# Substitutions in a minibinder against a RidA family protein

The target is a RidA family protein: MKEKVYVKTEHAPSPLGAYSQAVKVANWLFISGQLPLNPSTGELISKDVAEQAKQTFENLKAILKAAGMELKNIVKITLYIRNLEDFPIINKVYEEYFKEVLPARSTVQASPPKNAVLEVDAIAFSF

The starting design is a 77-residue minibinder: NNGDSNVSPAQRAEIQRRIEPLLRAIANRAKAAGESTPDDFGYTSDDIDEVLAALKKAYPGVDEDELRRIIFSYFNQ

A model of the two together, with the target as the first chain:
């Protein structure tokens, strides 16, 4: 069977448990929830909301690149935000990464691990 | 893709034909070692990096990101 690839890169944080950073099945890439962690140390990048959002999207980009994809391949993205009052700041950063081809998006309140202000997962498609 | 490619259609086809034999070699080696085989349970990024390394030697003038895109396109339907 030639359809499944378990994706791993050192340019994104190592998984915190028994799961893959992403799994490619045919044209689809299923990306695990990304946290605003430093890829090298696994520690939270900072306490600043905007800096956390930026690092989270950079981690997502690194996983996409390791699978031969890029942000424009994302078709669905889910934002899990600890405090919804942070949404305007997070969304401003988001708009720097997602400009022209916009994925479907869900935004919900949740409590991510590591006291992160957000966690993001995504589904991408190779056209 | 920046709208340019250093890979012609003919060269892309040549590269694409090399991918399956390279993946099969990985699977055969795992089987000979008594390990779980990728055709049963899937390939890993380590397997992809091995294919990439072989292609980089054969096509040193082709950008690594382009080779990676071609390798992953093998798995598309």
């Amino acid at each position: 069977m030639k359809e499944k690839v378990y994706v791993k890169t050192e340019h994104a944080p190592s998984p915190l448990g028994a799961y893959s950073q992403a799994v490619k099945v045919a044209n689809w890439l299923f990306i695990s929830g990304q946290l605003p962690l430093n890829p090298s140390t696994g520690e939270l990048i900072s306490k600043d909301v905007a800096e956390q959002a930026k690092q989270t999207f950079e981690n997502l980009k690194a996983i996409l690149k390791a699978a031969g994809m890029e942000l424009k391949n994302i078709v669905k993205i889910t934002l899990y935000i600890r405090n919804l009052e942070d949404f305007p700041i997070i969304n401003k950063v988001y708009e720097e990464y997602f400009k022209e081809v916009l994925p479907a998006r869900s935004t919900v309140q949740a409590s991510p691990p590591k006291n992160a202000v957000l966690e993001v997962d995504a589904i991408a498609f190779s056209f | 893709n920046n709208g340019d490619s250093n890979v012609s259609p003919a060269q892309r086809a040549e590269i694409q034909r090399r991918i399956e034999p390279l993946l099969r070699a990985i699977a055969n080696r795992a089987k000979a070692a008594g390990e779980s085989t990728p055709d049963d349970f899937g390939y890993t990024s380590d397997d992809i990096d091995e294919v990439l390394a072989a292609l980089k030697k054969a096509y040193p003038g082709v950008d690594e990101d382009e080779l990676r895109r071609i390798i992953f396109s093998y798995f598309n339907q």

Every structure and every effect on binding described here is computed, and none is measured.

## D46E and F72V

With D46E in the binder's second helix and F72V in its third, the design comes out far behind the start in the prediction. In the starting design, Asp46 forms a salt bridge with target Lys8, and Phe72 lies against target Val5, Lys24, Ala66 and Ala67. The variant cannot be placed reliably on the target. Glutamate keeps the charge while valine gives up a broad nonpolar ring, so F72V is the likelier culprit, though this pair cannot show it. The start remains the parent.

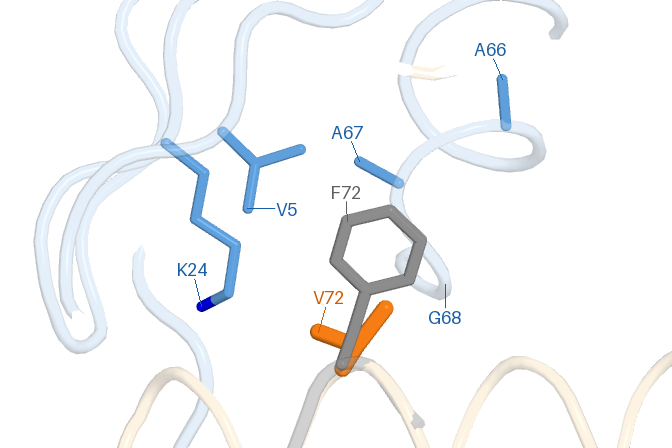
F72V, with the variant laid onto the earlier pose, shows the old side chain in gray, the new one in orange, and target Val5, Lys24, Ala66 and Ala67 in blue. Dashes in these pictures mark polar contacts in a single prediction; the discussion ignores those that don't recur across predictions.

## F75Y

F75Y, in the third helix, is strongly disfavored by the calculation. The parent's Phe75 rests on target Val5, whereas the tyrosine design has no trustworthy bound model. The only addition is a hydroxyl, which suggests that the site lacks either room or a hydrogen-bond partner for it. Phenylalanine stays.

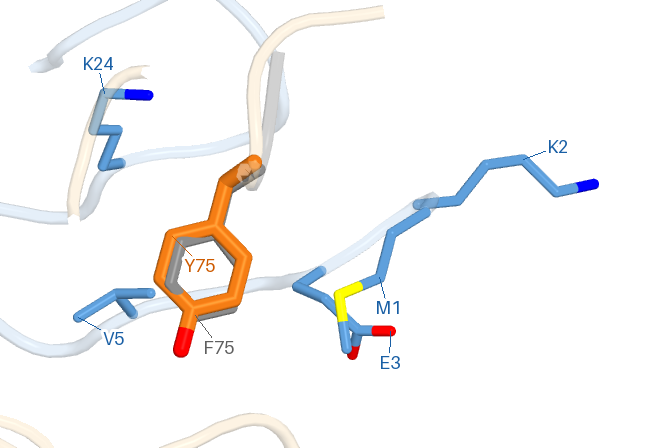
F75Y is shown with target Met1, Lys2, Glu3, Val5 and Lys24.

## F41I and Y74R

When F41I in the binder's strand is combined with Y74R in the third helix, predicted affinity rises. Binder residue 41 makes a backbone hydrogen bond to target Tyr6 with either side chain. The visible change is at position 74, where tyrosine only grazes target Lys2 and arginine forms a salt bridge with target Glu3. That charge pair is a plausible source of the gain, although neither substitution is tested alone. Both are carried into the new parent.

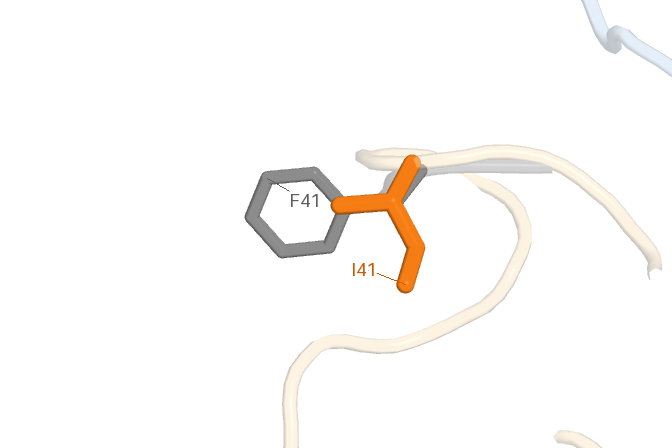
F41I is shown with no target residue close enough to be drawn.

## N76D

N76D, in the loop after the third helix, comes out ahead in the prediction. Asn76 hydrogen-bonds to target Lys24 and Ser126 and sits against target Asn27. Aspartate, nearly the same shape, keeps the Asn27 and Ser126 contacts and turns the Lys24 interaction into a salt bridge. The benefit probably comes from adding a complementary charge without disturbing the fit. The bridge between binder Asp46 and target Lys8 also reappears in this model. This design becomes the parent.

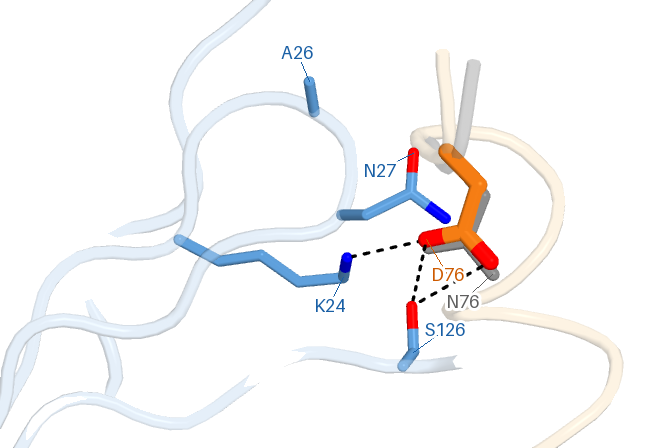
N76D is shown among target Lys24, Ala26, Asn27 and Ser126.

## F75R and D76K

Substituting F75R and D76K together, where the third helix runs into the terminal loop, makes predicted affinity fall sharply. In the parent, Phe75 lies across target Glu3 and Val5, and Asp76 pairs with target Lys24. No dependable complex emerges for the variant. Either change could be responsible, since arginine would bring a charge up to the nonpolar Val5 and lysine would face another lysine. Neither is kept.

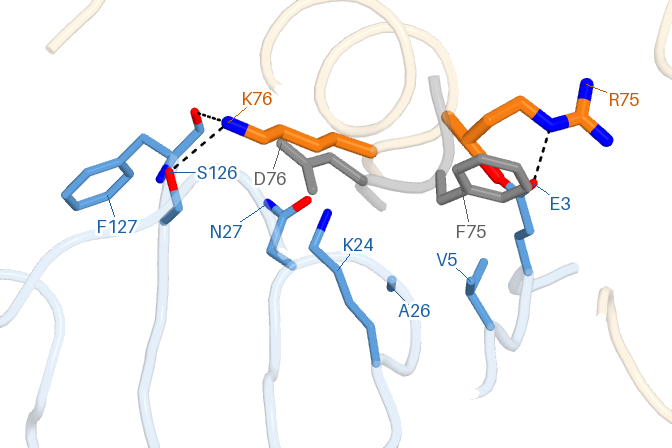
D76K and F75R are shown with target residues including Glu3, Val5, Lys24, Asn27 and Ser126.

## Y43I

The strand substitution Y43I is inferior to the parent by the score. Both residues pair through the backbone with target Lys4 and Tyr6, but tyrosine leans on target Glu3 while isoleucine contacts target Val5. Nearby, binder Ser45 and Asp46 lose their hydrogen bond and salt bridge to target Lys8.

There are compensations: binder Arg68 gains a hydrogen bond to the backbone of target Ala66, and binder Asp39 no longer sits close to the like charge of target Glu3. They are apparently insufficient. Isoleucine generally suits a strand, so the tyrosine may matter for how this segment seats on the target. Tyr43 is retained.

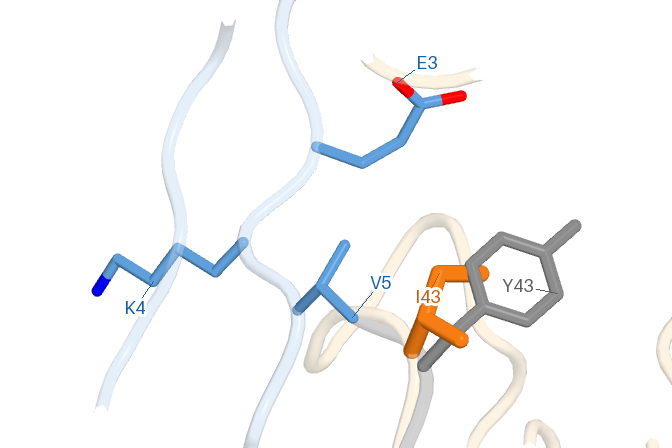
Y43I is shown alongside target Glu3, Lys4 and Val5.

## N28A

N28A, in the first helix, leaves predicted affinity essentially unchanged. Neither side chain makes a lasting contact with the target, which fits the result. The close approach of binder Asp39 to target Glu3 disappears without evident benefit, and the parent stays as it is.

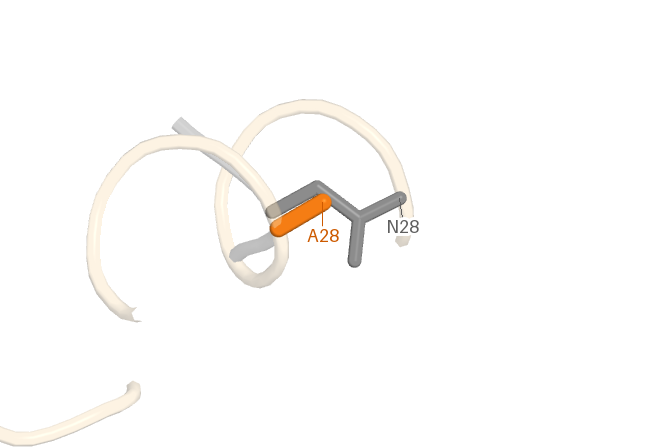
N28A is shown with no target residue near enough to appear.

## R69M and F75M

The calculation heavily disfavors R69M with F75M, both in the third helix. Met69 settles against target Gly68, which Arg69 only brushes. Met75 still reaches target Val5 but lacks the ring's contact with target Glu3, and binder Asp46 loses its bridge to target Lys8.

The strand contacts change too. Binder Asp39 and Ile41 gain backbone pairing with target Lys2, and Asp39 is no longer close to Glu3. Ile41 also meets target Met1 while losing its hydrogen bond to target Tyr6. A flexible methionine may be a poor replacement for the flat ring at position 75, but its effect cannot be separated from that of R69M. Both are dropped.

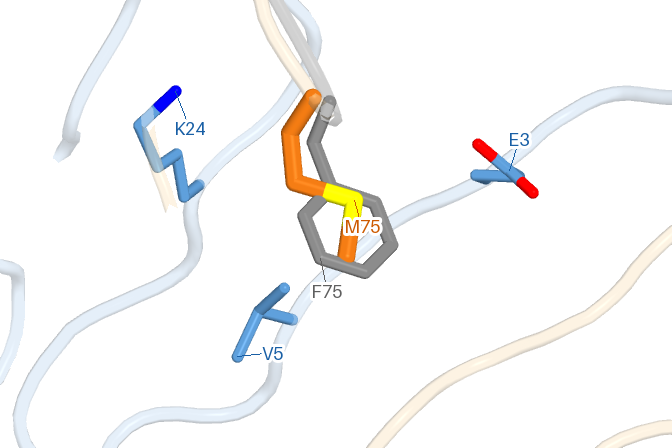
F75M is shown with target Glu3, Val5 and Lys24.

## I48V and D76F

Predicted affinity is much lower with I48V in the second helix and D76F in the terminal loop. The parent's Ile48 touches target Val5, and its Asp76 engages target Lys24, Asn27 and Ser126. The variant has no reliable pose to inspect. Valine presumably thins the packing around Val5, and phenylalanine can supply neither the salt bridge nor the side-chain hydrogen bond. The share of each is unknown, and the parent is kept.

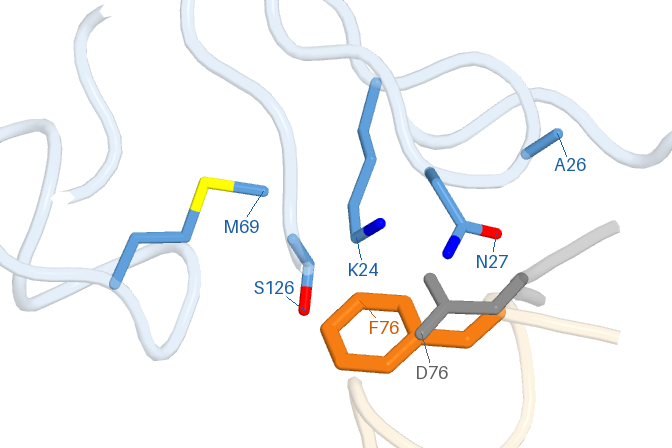
D76F is shown with target Lys24, Ala26, Asn27, Met69 and Ser126.

## D76W

D76W on its own comes out far behind in the prediction, and the calculation finds no convincing way to dock it. Tryptophan puts a bulky, uncharged ring where aspartate bonds to target Lys24 and Ser126. Taken with the asparagine, lysine and phenylalanine designs, this suggests that the site prefers a small polar side chain, ideally an acidic one. Asp76 stays.

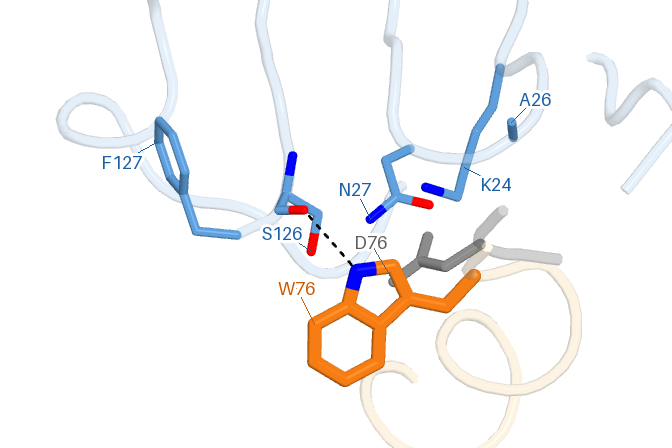
D76W is shown with target Lys24, Ala26, Asn27, Ser126 and Phe127.

## N2G

With N2G, in the binder's N-terminal loop, the design is level with the parent by the score. Neither asparagine nor glycine holds a contact with the target, so removing the side chain probably takes nothing from the interface. The substitution is not carried forward.

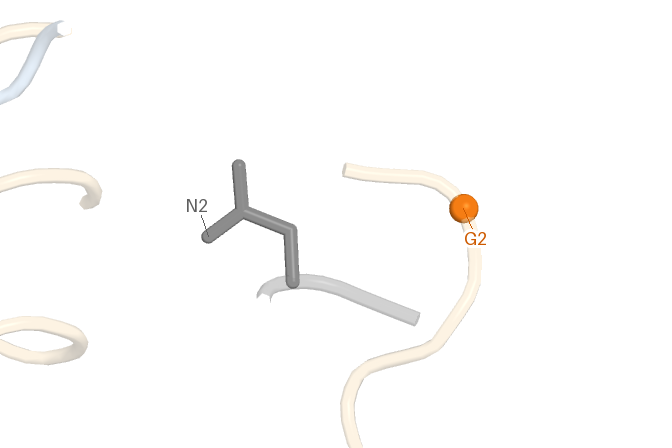
N2G is shown with the old binder laid onto the new pose and no target residue close enough to draw.

## S45Q

S45Q, in the second helix, is neither favored nor disfavored by the calculation. Ser45 pairs with the backbone of target Tyr6, and it both touches target Lys8 and hydrogen-bonds to its backbone. Glutamine preserves all this, adding contact with target Val7 and a hydrogen bond to the backbone of target Ala66. Binder Asp39 also ends up clear of target Glu3. The added contacts bring no net gain, perhaps because ordering and desolvating a longer side chain offsets them. The parent keeps Ser45.

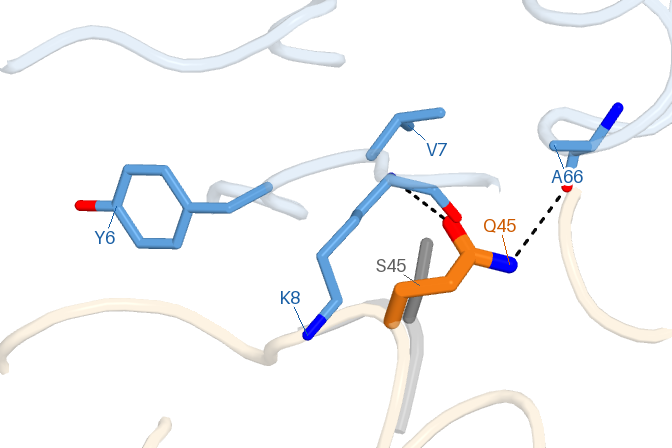
S45Q is shown next to target Tyr6, Val7, Lys8 and Ala66.

## F75L

F75L, in the third helix, is far inferior by the score. Phe75 covers target Glu3 and Val5, while the leucine design yields no credible complex. Leucine is also nonpolar, so hydrophobicity alone seems insufficient. Given the tyrosine result, the site appears to need a flat aromatic ring without a polar tip, which also fits the paired designs carrying arginine and methionine. The parent is unchanged.

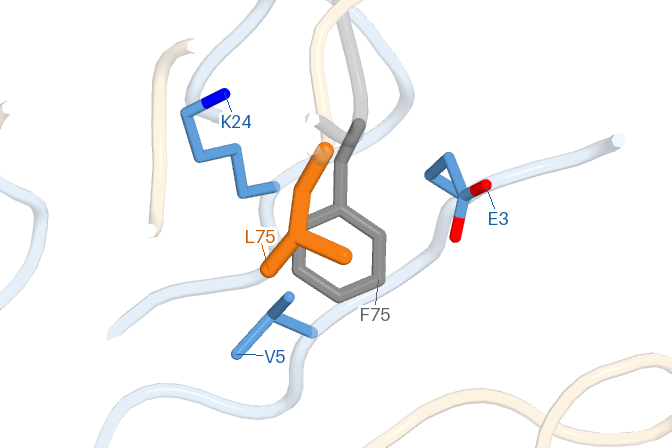
F75L is shown with target Glu3, Val5 and Lys24.

## K31I

Predicted affinity is higher with K31I, in the first helix. Residue 31 has no persistent target contact as either lysine or isoleucine, and the differences appear around the binder's strand. Binder Asp39 and Ile41 gain backbone pairing with target Lys2. Ile41 rests on target Met1 and gives up its bond to target Tyr6, and Asp39 is no longer near target Glu3.

Isoleucine may act indirectly, through the binder's own packing. However, much the same rearrangement occurs in the disfavored R69M and F75M design, so these contacts do not fully explain the gain. This design becomes the parent.

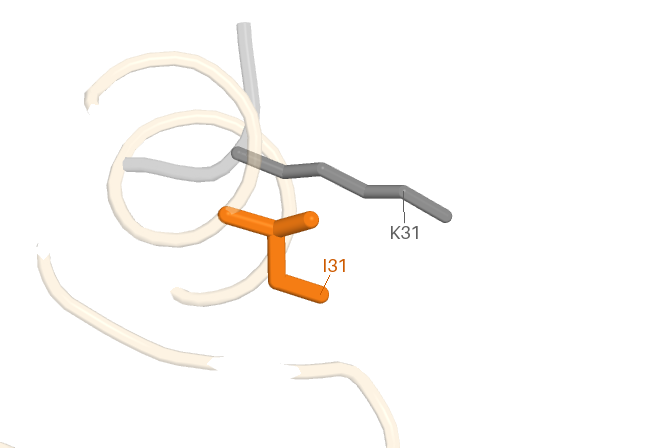
K31I is shown with the old binder laid onto the new pose and no target residue within drawing range.

## D39E and D65N

Combining D39E, in the loop before the strand, with D65N, in the third helix, makes little difference to predicted affinity. Glu39 keeps the backbone pairing with target Lys2, as one would expect of a main-chain interaction. Asp65 forms a salt bridge with target Lys65, which Asn65 hardly reaches. That bridge may contribute little, unless D39E masks its loss. Neither substitution is adopted.

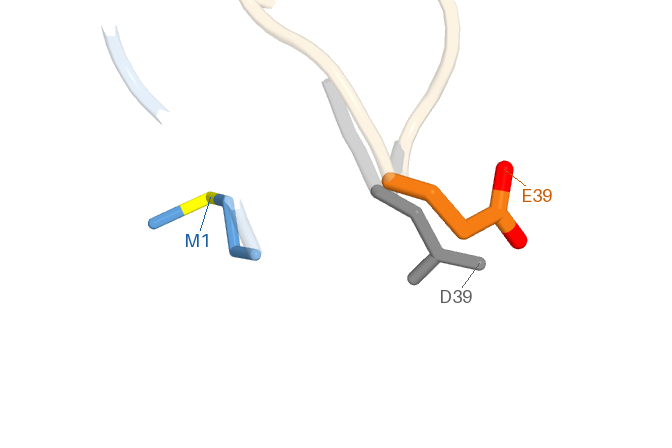
D39E is shown near target Met1.

## F72V

Made alone, the third-helix substitution F72V causes a steep fall in predicted affinity. The parent's Phe72 spans target Val5, Val7, Lys24, Ala66 and Ala67, of which valine reaches only Lys24 and Ala67. Binder Tyr43 and Ile48 also lose contact with target Val5, and binder Arg68 with target Gly68. The ring seems to fill the space between the target's strands and helix and to support the packing around it. F72V could therefore account for the earlier result with D46E, although the parent differs. Phe72 stays.

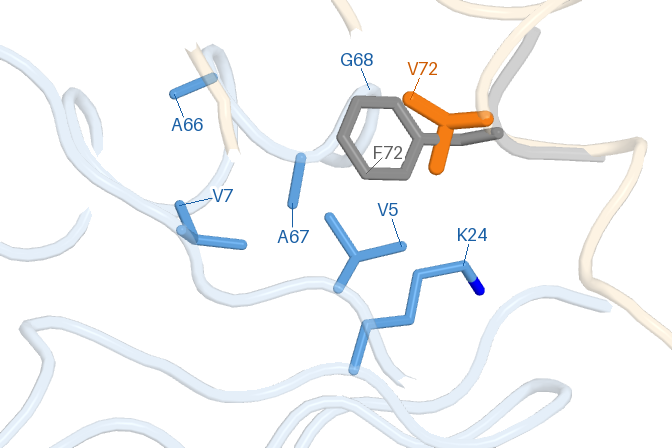
F72V is shown with target Val5, Val7, Lys24, Ala66, Ala67 and Gly68.

## The design with K31I, F41I, Y74R and N76D

The best design of the series carries K31I, F41I, Y74R and N76D. It comes out far ahead of the start in the prediction, and its interface is modelled with confidence.

Its sequence is: NNGDSNVSPAQRAEIQRRIEPLLRAIANRAIAAGESTPDDIGYTSDDIDEVLAALKKAYPGVDEDELRRIIFSRFDQ

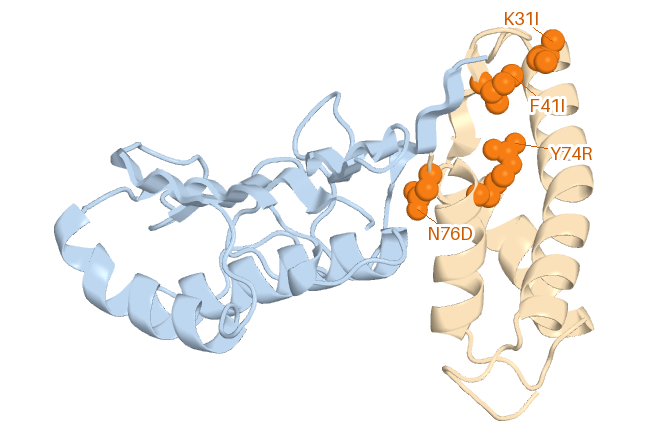
The whole final complex is shown with the target in pale blue, the binder in pale orange, and the side chains that differ from the start as orange spheres.

## What this target wants from a binder

The predictions favor a binder whose backbone, at positions 39, 41, 43 and 45, pairs with the target strand running through Lys2, Lys4 and Tyr6. Side chains still matter along this stretch, with tyrosine preferred to isoleucine at 43. Beside it, binder Ile48, Phe72 and Phe75 form a nonpolar cluster around target Val5, and phenylalanine is favored over every alternative tried at 72 and 75.

Around that cluster, the calculation favors complementary charges. The clearest case is a small acid at binder position 76 facing target Lys24. Arginine at 74, facing target Glu3, is supported only in combination with Ile41. Away from the interface, isoleucine is favored at binder position 31 for uncertain reasons, while the substitutions tried at 2, 28, 39, 45 and 65 are about neutral.

The changes to avoid, by these predictions, are shrinking Phe72, replacing the ring of Phe75 or adding a hydroxyl to it, and putting a bulky or, probably, a positively charged side chain at position 76.